# Nanobody variants against an IrrE N-terminal-like protein

The surface covered by this nanobody lay on an IrrE N-terminal-like domain-containing protein from Propionibacteriaceae. One part combined helical aspartates with small hydrophobic side chains. The other took in the N-terminus and a patch of tryptophans and arginines.

Target sequence: MNPPNPWAWLRSRPCIDLVWGGLPAGWRGATDGRTIWIAEGLTQRERRSTLAHEITHIELGLLGPQPPVCEERVRVATARWLLPDIEDVVHVLADSTPQDAAVDLWVTDDMLQTRLAHLTDDERDHMRRHVCAAA

Starting nanobody: QGQLVESGGGLVQPGGSLRLSCADAGDTLDEHYYAWYRQAPGKERELVARILIAGSTYYADFVKGRFTISRDNAKSTLYLQMNSLKPEDTAMYYCARIELDPEGDVYWGQGTRVTVSA

Predicted starting complex, target first:
């Protein structure tokens, strides 16, 4: 199984421009649907997670200023895209610190936390079985 | 630039063992995903095992329990220990480095042949 690849999504859409920088201080990314801006100085995991977040804005049609509930929806959809299979997350967490797990899953710490905070009922039952068994 | 070089393939009887090696000179193995793939004639190339950046491992269902992926970062070498080999394990085995940056390529070695027959 190959990890999800937001860079491949971008390459398949040549009408969308990628621009490094040009963002207000403290911003990691932005999009208007034709251009994706990503801040300079990010780690590779931050770049990947940020790109996926802006792609999710485009895919959901949530462009421009968004209320907090819509931003949360984007964050959750992004986390589910980058970490689609909860069994992979459980597998890595069984033998790793949370920090090492985020590295192995190639996401930021906050992306992993978002994924774990938004499980389906089936996923929650799965996590409970595996975490309890591993403890 | 660093070319992946596989070795350790050969002819072995059913139930036997082989250890495959993959040298990735000039690179640091704990900065990339590495994997072993295999391809039998007339079949698609398929994942055998993967080792992630912090050391977590994955195995395809068909090889779980028989093969072990590992790495030696000091030697820039990836390994696949193959035990309890079966005739259906006969294939070309490829080392792969998987990059998750904007240029997002999978870099392949030339492969090493494994033949399992009586």
């Amino acid at each position: 199984m190959n990890p999800p690849n937001p860079w491949a999504w971008l390459r398949s859409r040549p009408c969308i421009d990628l621009v490094w920088g040009g963002l207000p201080a403290g911003w990691r990314g932005a999009t208007d649907g034709r251009t994706i801006w990503i801040a300079e100085g990010l780690t590779q995991r931050e770049r990947r997670s940020t790109l996926a977040h802006e792609i999710t804005h485009i895919e959901l049609g949530l462009l421009g200023p968004q209320p907090p509930v819509c931003e949360e929806r984007v964050r959750v959809a992004t986390a589910r895209w980058l970490l689609p299979d909860i069994e992979d997350v459980v597998h890595v967490l069984a033998d790793s610190t949370p920090q090492d797990a985020a590295v192995d899953l190639w996401v930021t710490d906050d992306m992993l936390q978002t994924r774990l905070a938004h499980l389906t009922d089936d996923e929650r039952d799965h996590m409970r079985r595996h975490v309890c068994a591993a403890a | 630039q660093g070319q992946l070089v596989e070795s350790g393939g050969g002819l072995v009887q059913p139930g036997g063992s082989l250890r495959l090696s993959c040298a990735d000179a000039g690179d640091t193995l704990d900065e990339h995903y590495y994997a072993w793939y295999r391809q039998a004639p007339g079949k698609e190339r398929e994942l055998v095992a993967r080792i992630l950046i912090a050391g977590s491992t994955y195995y395809a269902d068909f090889v779980k329990g028989r093969f072990t992926i590992s790495r030696d970062n000091a030697k820039s070498t990836l390994y696949l220990q193959m035990n309890s080999l079966k005739p259906e394990d006969t294939a070309m085995y490829y080392c792969a480095r998987i990059e998750l940056d904007p240029e997002g390529d999978v870099y392949w070695g030339q492969g090493t042949r494994v033949t399992v027959s009586a």

All structures and outcomes here were computed, and none was tested by experiment. Residues are numbered sequentially along each chain, without an antibody scheme.

In the starting model, the binder's CDR2 gathered around target Asp104 and ran on toward His91, while CDR3 lay against target Pro3, Trp7, Arg11 and Trp106. Each variant was made from, and compared with, the current lead, meaning the best design up to that point. All mutations were in the binder.

## Arg50 to Phe and Gly55 to Asn

Changing Arg50 to Phe and Gly55 to Asn gave a predicted loss. Arg50 had hydrogen-bonded to target Asn2 and the Met1 backbone, and the Gly55 backbone to target Asp104. The variant could not be placed reliably. Phenylalanine lacks arginine's hydrogen-bond donors, although either mutation could have been responsible.

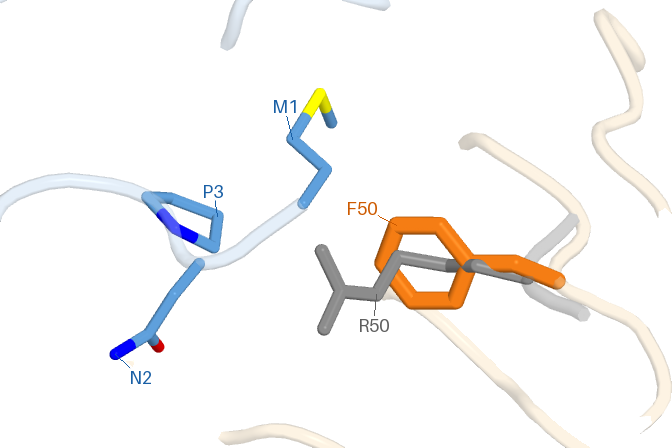
Arg50 to Phe beside target Met1, Asn2 and Pro3, with the old side chain gray, the new one orange and target residues blue. The close-ups each come from a single predicted structure, whose polar contacts are dashed; a bond that most other predictions lack is treated as absent in the text.

## Gly55 to Ala and Gly104 to Val

Gly55 to Ala with Gly104 to Val was disfavored by the calculation. Binder Gly55 had bonded to target Asp104, whereas binder Gly104 had only grazed target Asn5 and Arg11. Replacing glycines may have restricted the loops, but no dependable structure emerged to show this.

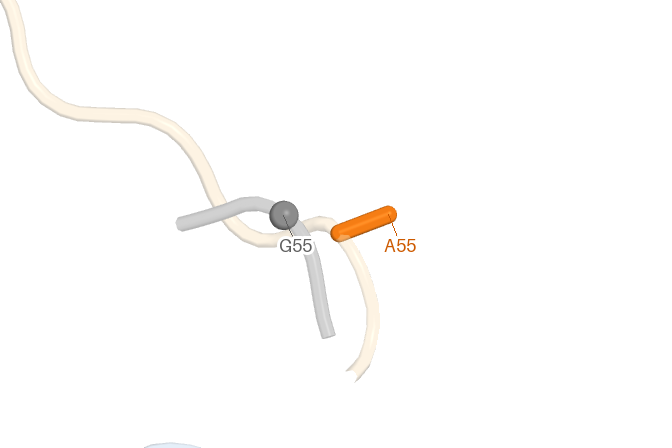
Gly55 to Ala, with no target residue near enough to draw.

## Tyr58 to Phe

With Tyr58 changed to Phe, the modelled interaction got stronger. The ring still rested on target Asp88 and His91 and now also met Val92. Removing the hydroxyl probably suited this partly hydrophobic stretch of helix. This variant became the current lead.

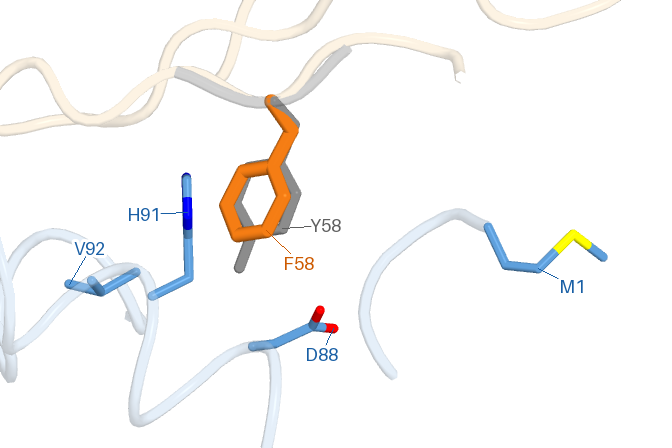
Tyr58 to Phe with target Met1, Asp88, His91 and Val92.

## Leu52 to Phe and Phe58 to Ile

The variant carrying Leu52 to Phe and Phe58 to Ile was predicted to bind worse. Phe52 kept target Asp104 and added Val92, but Ile58 held only target His91. Target Asp104 also lost its bond to binder Gly55 and its packing against Ser56. Isoleucine may have covered the helix less well, or Phe52 may have disturbed the loop.

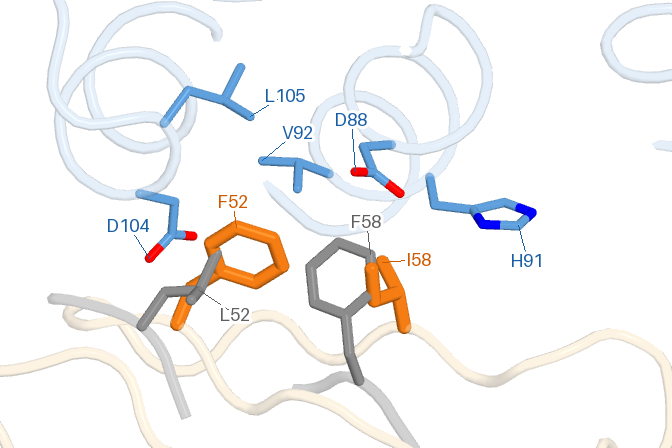
Leu52 to Phe and Phe58 to Ile with target Asp88, His91, Val92 and Asp104.

## Ile53 to Lys and Asp105 to Gly

Mutating Ile53 to Lys and Asp105 to Gly weakened the modelled interaction. Lys53 retained the backbone bond to target Asp104 and the contact with Trp106, but lost Val103. Gly105 gave up a salt bridge to target Arg11. A new backbone bond from binder Gly104 to that arginine apparently did not repay the lost packing and charge pairing.

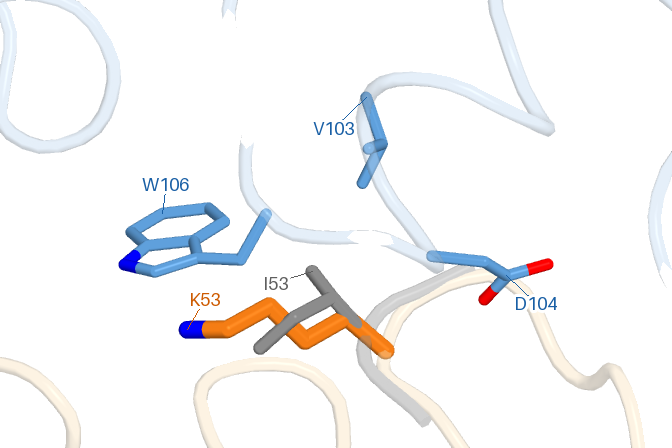
Ile53 to Lys with target Val103, Asp104 and Trp106.

## Ser56 to Arg and Asp101 to Glu

Ser56 to Arg with Asp101 to Glu produced a large predicted loss. Ser56 had nestled against target Asp104, bonding through both backbone and hydroxyl, while Asp101 had only brushed target Trp7, Arg11 and Gln44. The new arrangement was uncertain, but arginine may have been too bulky for the serine's place.

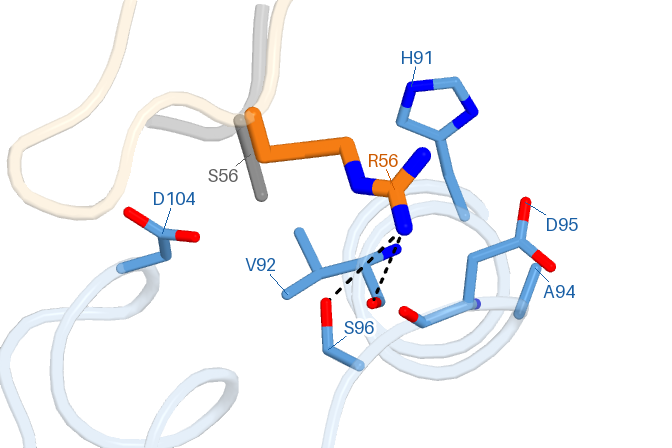
Ser56 to Arg with target His91, Val92, Asp95 and Asp104.

## Arg50 to Phe and Ser56 to Ile

Arg50 to Phe combined with Ser56 to Ile was strongly disfavored by the calculation. No trustworthy complex resulted. Neither new side chain can donate a hydrogen bond, so the pair plausibly cut polar links to both the target's N-terminus and its Asp104.

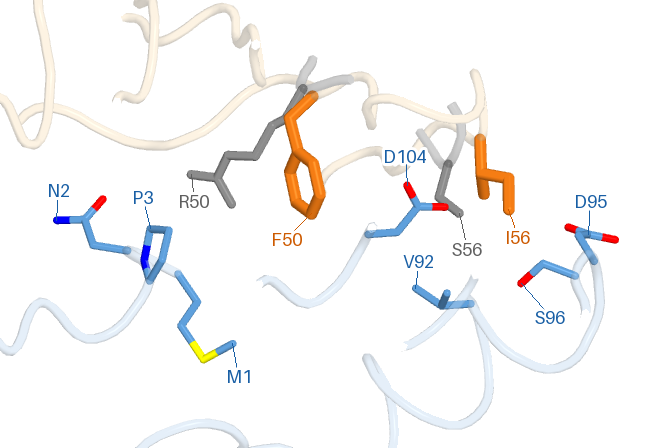
Arg50 to Phe and Ser56 to Ile with target Met1, Asn2, Val92 and Asp104.

## Ala54 to Trp and Gly55 to Arg

When Ala54 went to Trp and Gly55 to Arg, predicted binding worsened. Both positions kept their backbone bonds to target Asp104, and Trp54 still touched target Asp100. Arg55 added packing and a hydrogen bond at target Asp95, and binder Gly104 bonded to target Arg11. These contacts did not explain the loss.

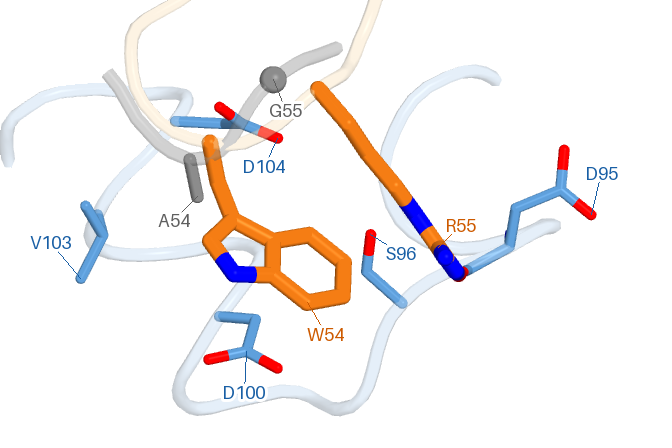
Ala54 to Trp and Gly55 to Arg with target Asp95, Asp100 and Asp104.

## Tyr33 to Asn and Arg50 to Val

Tyr33 to Asn plus Arg50 to Val made the modelled interaction much weaker. Tyr33, in CDR1, had lain against target Pro3, Asp104 and Trp106 and bonded to the Asp104 backbone. Arg50 had held target Met1 and Asn2. The shorter replacements may have failed to reach these partners, though their placement was unresolved.

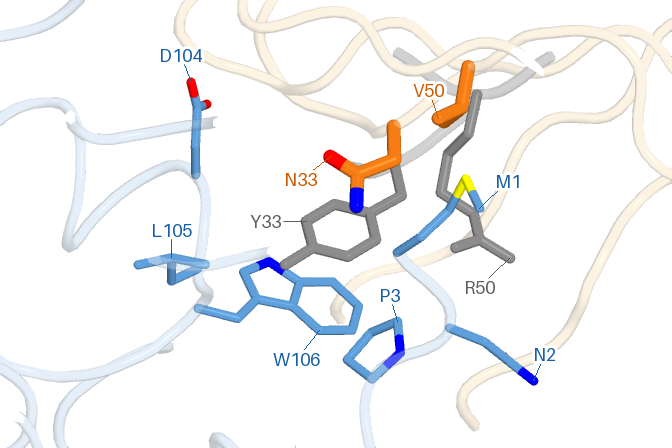
Tyr33 to Asn and Arg50 to Val with target Met1, Asn2, Pro3, Asp104 and Trp106.

## Gly104 to Ala and Val106 to Asp

Changing Gly104 to Ala and Val106 to Asp brought a predicted loss. The original CDR3 residues had skimmed target Arg11 and Asn2, respectively, and neither replacement made a lasting contact. The binder's framework Tyr37 lost its hydrogen bond to target Asn2, so the effect may have been indirect.

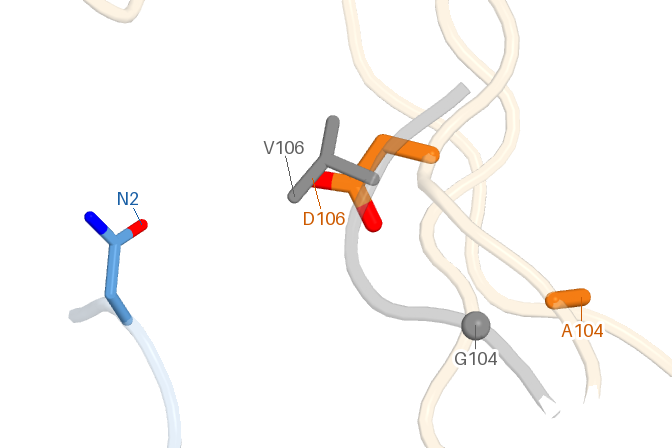
Gly104 to Ala and Val106 to Asp with target Asn2.

## Tyr33 to Arg and Val106 to Thr

Tyr33 to Arg together with Val106 to Thr was favored by the calculation, and both entered the current lead. Arg33 kept the bond to the target Asp104 backbone without the ring's packing, and Thr106 made no stable contact. Binder Tyr37 and Arg50 lost their bonds to target Asn2 and Met1, respectively. However, binder Asp101 now bonded to target Trp7 and packed against Trp7 and Arg48, which may have outweighed those losses. Neither mutation could be credited alone.

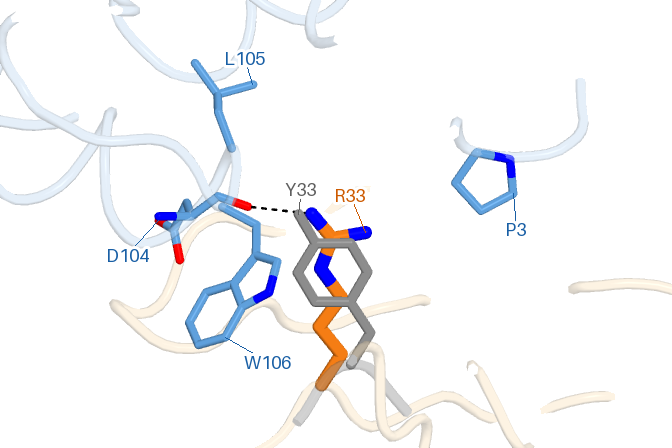
Tyr33 to Arg with target Pro3, Asp104, Leu105 and Trp106.

## Ser56 to Gln and Glu103 to Tyr

With Ser56 changed to Gln and Glu103 to Tyr, the nanobody was predicted to bind far worse. Ser56 had touched target Val92 and bonded to Asp104, and Glu103 had formed a salt bridge with target Arg11. The variant found no convincing orientation. Glutamine's extra length, the missing charge, or both may have been the cause.

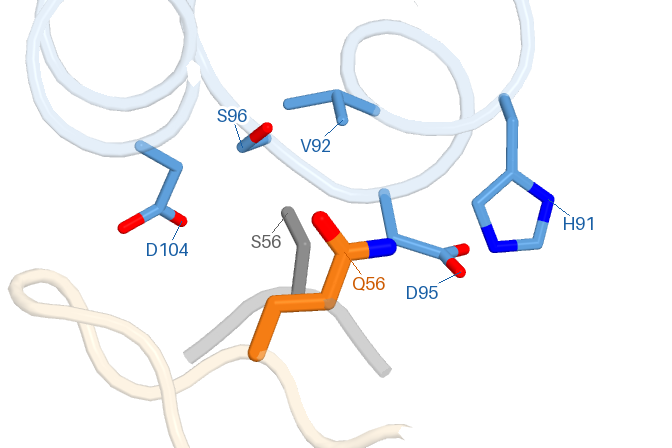
Ser56 to Gln with target His91, Val92, Asp95 and Asp104.

## Glu103 to Trp

On its own, Glu103 to Trp weakened the modelled interaction. The indole lay against target Arg11 in place of the salt bridge, suggesting that an opposite charge served this position better than a broad aromatic surface.

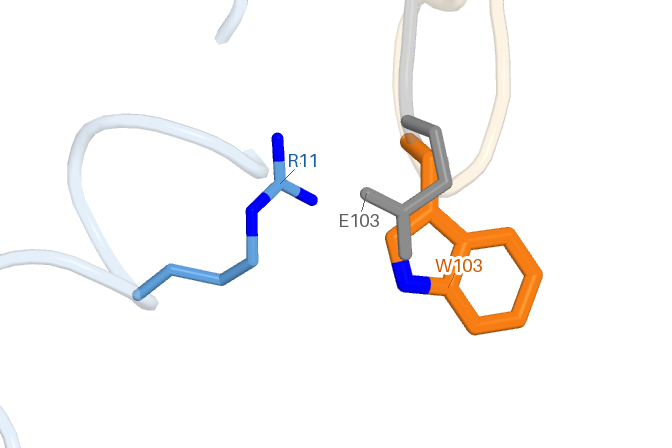
Glu103 to Trp with target Arg11.

## Arg33 to Ile and Ser56 to Leu

For Arg33 to Ile with Ser56 to Leu, the predicted loss was large. Both old side chains had hydrogen-bonded to target Asp104, which their nonpolar replacements cannot do. This was a plausible cause, although the new complex was too uncertain to interpret.

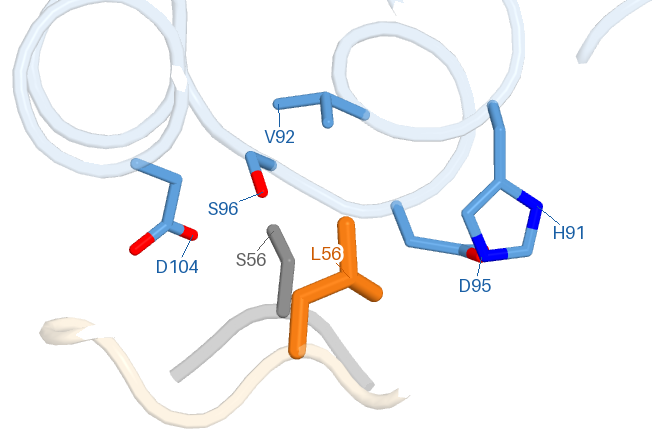
Ser56 to Leu with target His91, Val92, Asp95 and Asp104.

## Arg33 to Tyr and Pro102 to Glu

Returning Arg33 to Tyr while changing Pro102 to Glu gave a predicted gain, and both were kept. Tyr33 again packed against target Pro3 and Asp104. Glu102 preserved proline's contact with target Trp7 and its backbone bond to Arg11, and added a salt bridge to target Arg47. Binder Arg50 recovered its bond to target Met1, while binder Asp101 lost its hold on target Trp7 and Arg48. The restored ring and the new charge pair may both have helped.

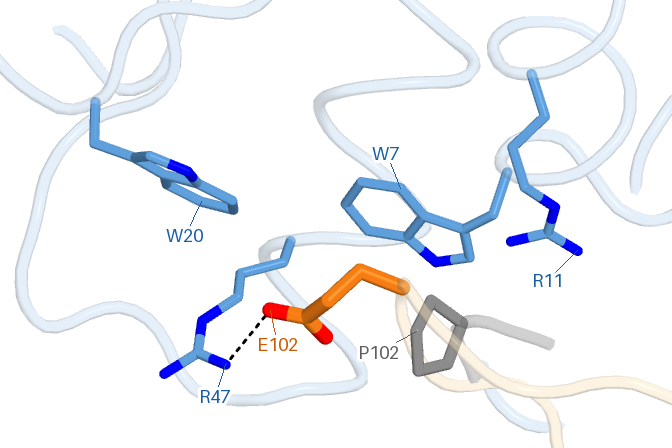
Pro102 to Glu with target Trp7, Arg11, Trp20 and Arg47.

## The design with Tyr58 to Phe, Pro102 to Glu and Val106 to Thr

Best design overall: QGQLVESGGGLVQPGGSLRLSCADAGDTLDEHYYAWYRQAPGKERELVARILIAGSTFYADFVKGRFTISRDNAKSTLYLQMNSLKPEDTAMYYCARIELDEEGDTYWGQGTRVTVSA

Carrying these three mutations, this design was predicted to bind far better than the start, although its interface was modelled with only moderate confidence. Of the three, only Tyr58 to Phe had been assessed alone.

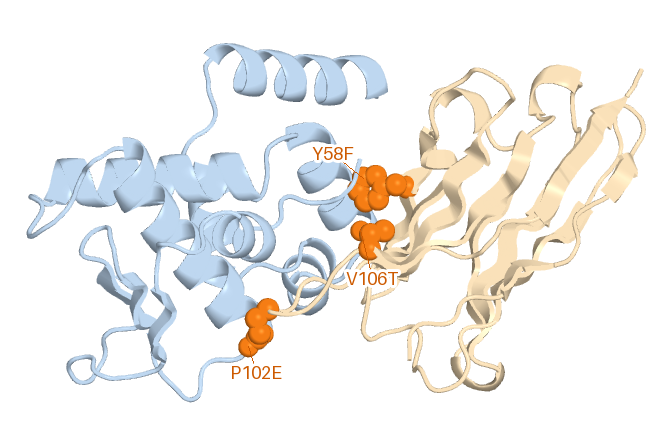
The whole final complex, with the target pale blue, the binder pale orange and side chains that differ from the start as orange spheres.

## What this target wants from a binder

The predictions favored a CDR2 whose backbone, from positions 53 to 56, hydrogen-bonded to target Asp104. The preferred loop had aliphatic Leu52 and Ile53, small Ala54 and Gly55, and the short hydroxyl side chain of Ser56. Nearby, a plain aromatic ring at binder position 58 suited target His91 and Val92. Binder Arg50 supplied a donor for the target's N-terminus, and position 33 accepted tyrosine or arginine, both long enough to bond to the target Asp104 backbone. In CDR3, the best model placed hydrophobic Leu100, which was never varied, on target Pro3 and Trp106. The predictions also favored acidic side chains at binder positions 102 and 103, and possibly 105, near target Arg47 and Arg11.

The calculation argued most strongly against larger residues at binder position 56. It also disfavored variants that replaced Arg50, Gly55 or Gly104, although all such mutations came paired with another, leaving their individual costs uncertain. The one predicted loss traced to a single mutation came from trading the charge of Glu103 for a bulky aromatic ring.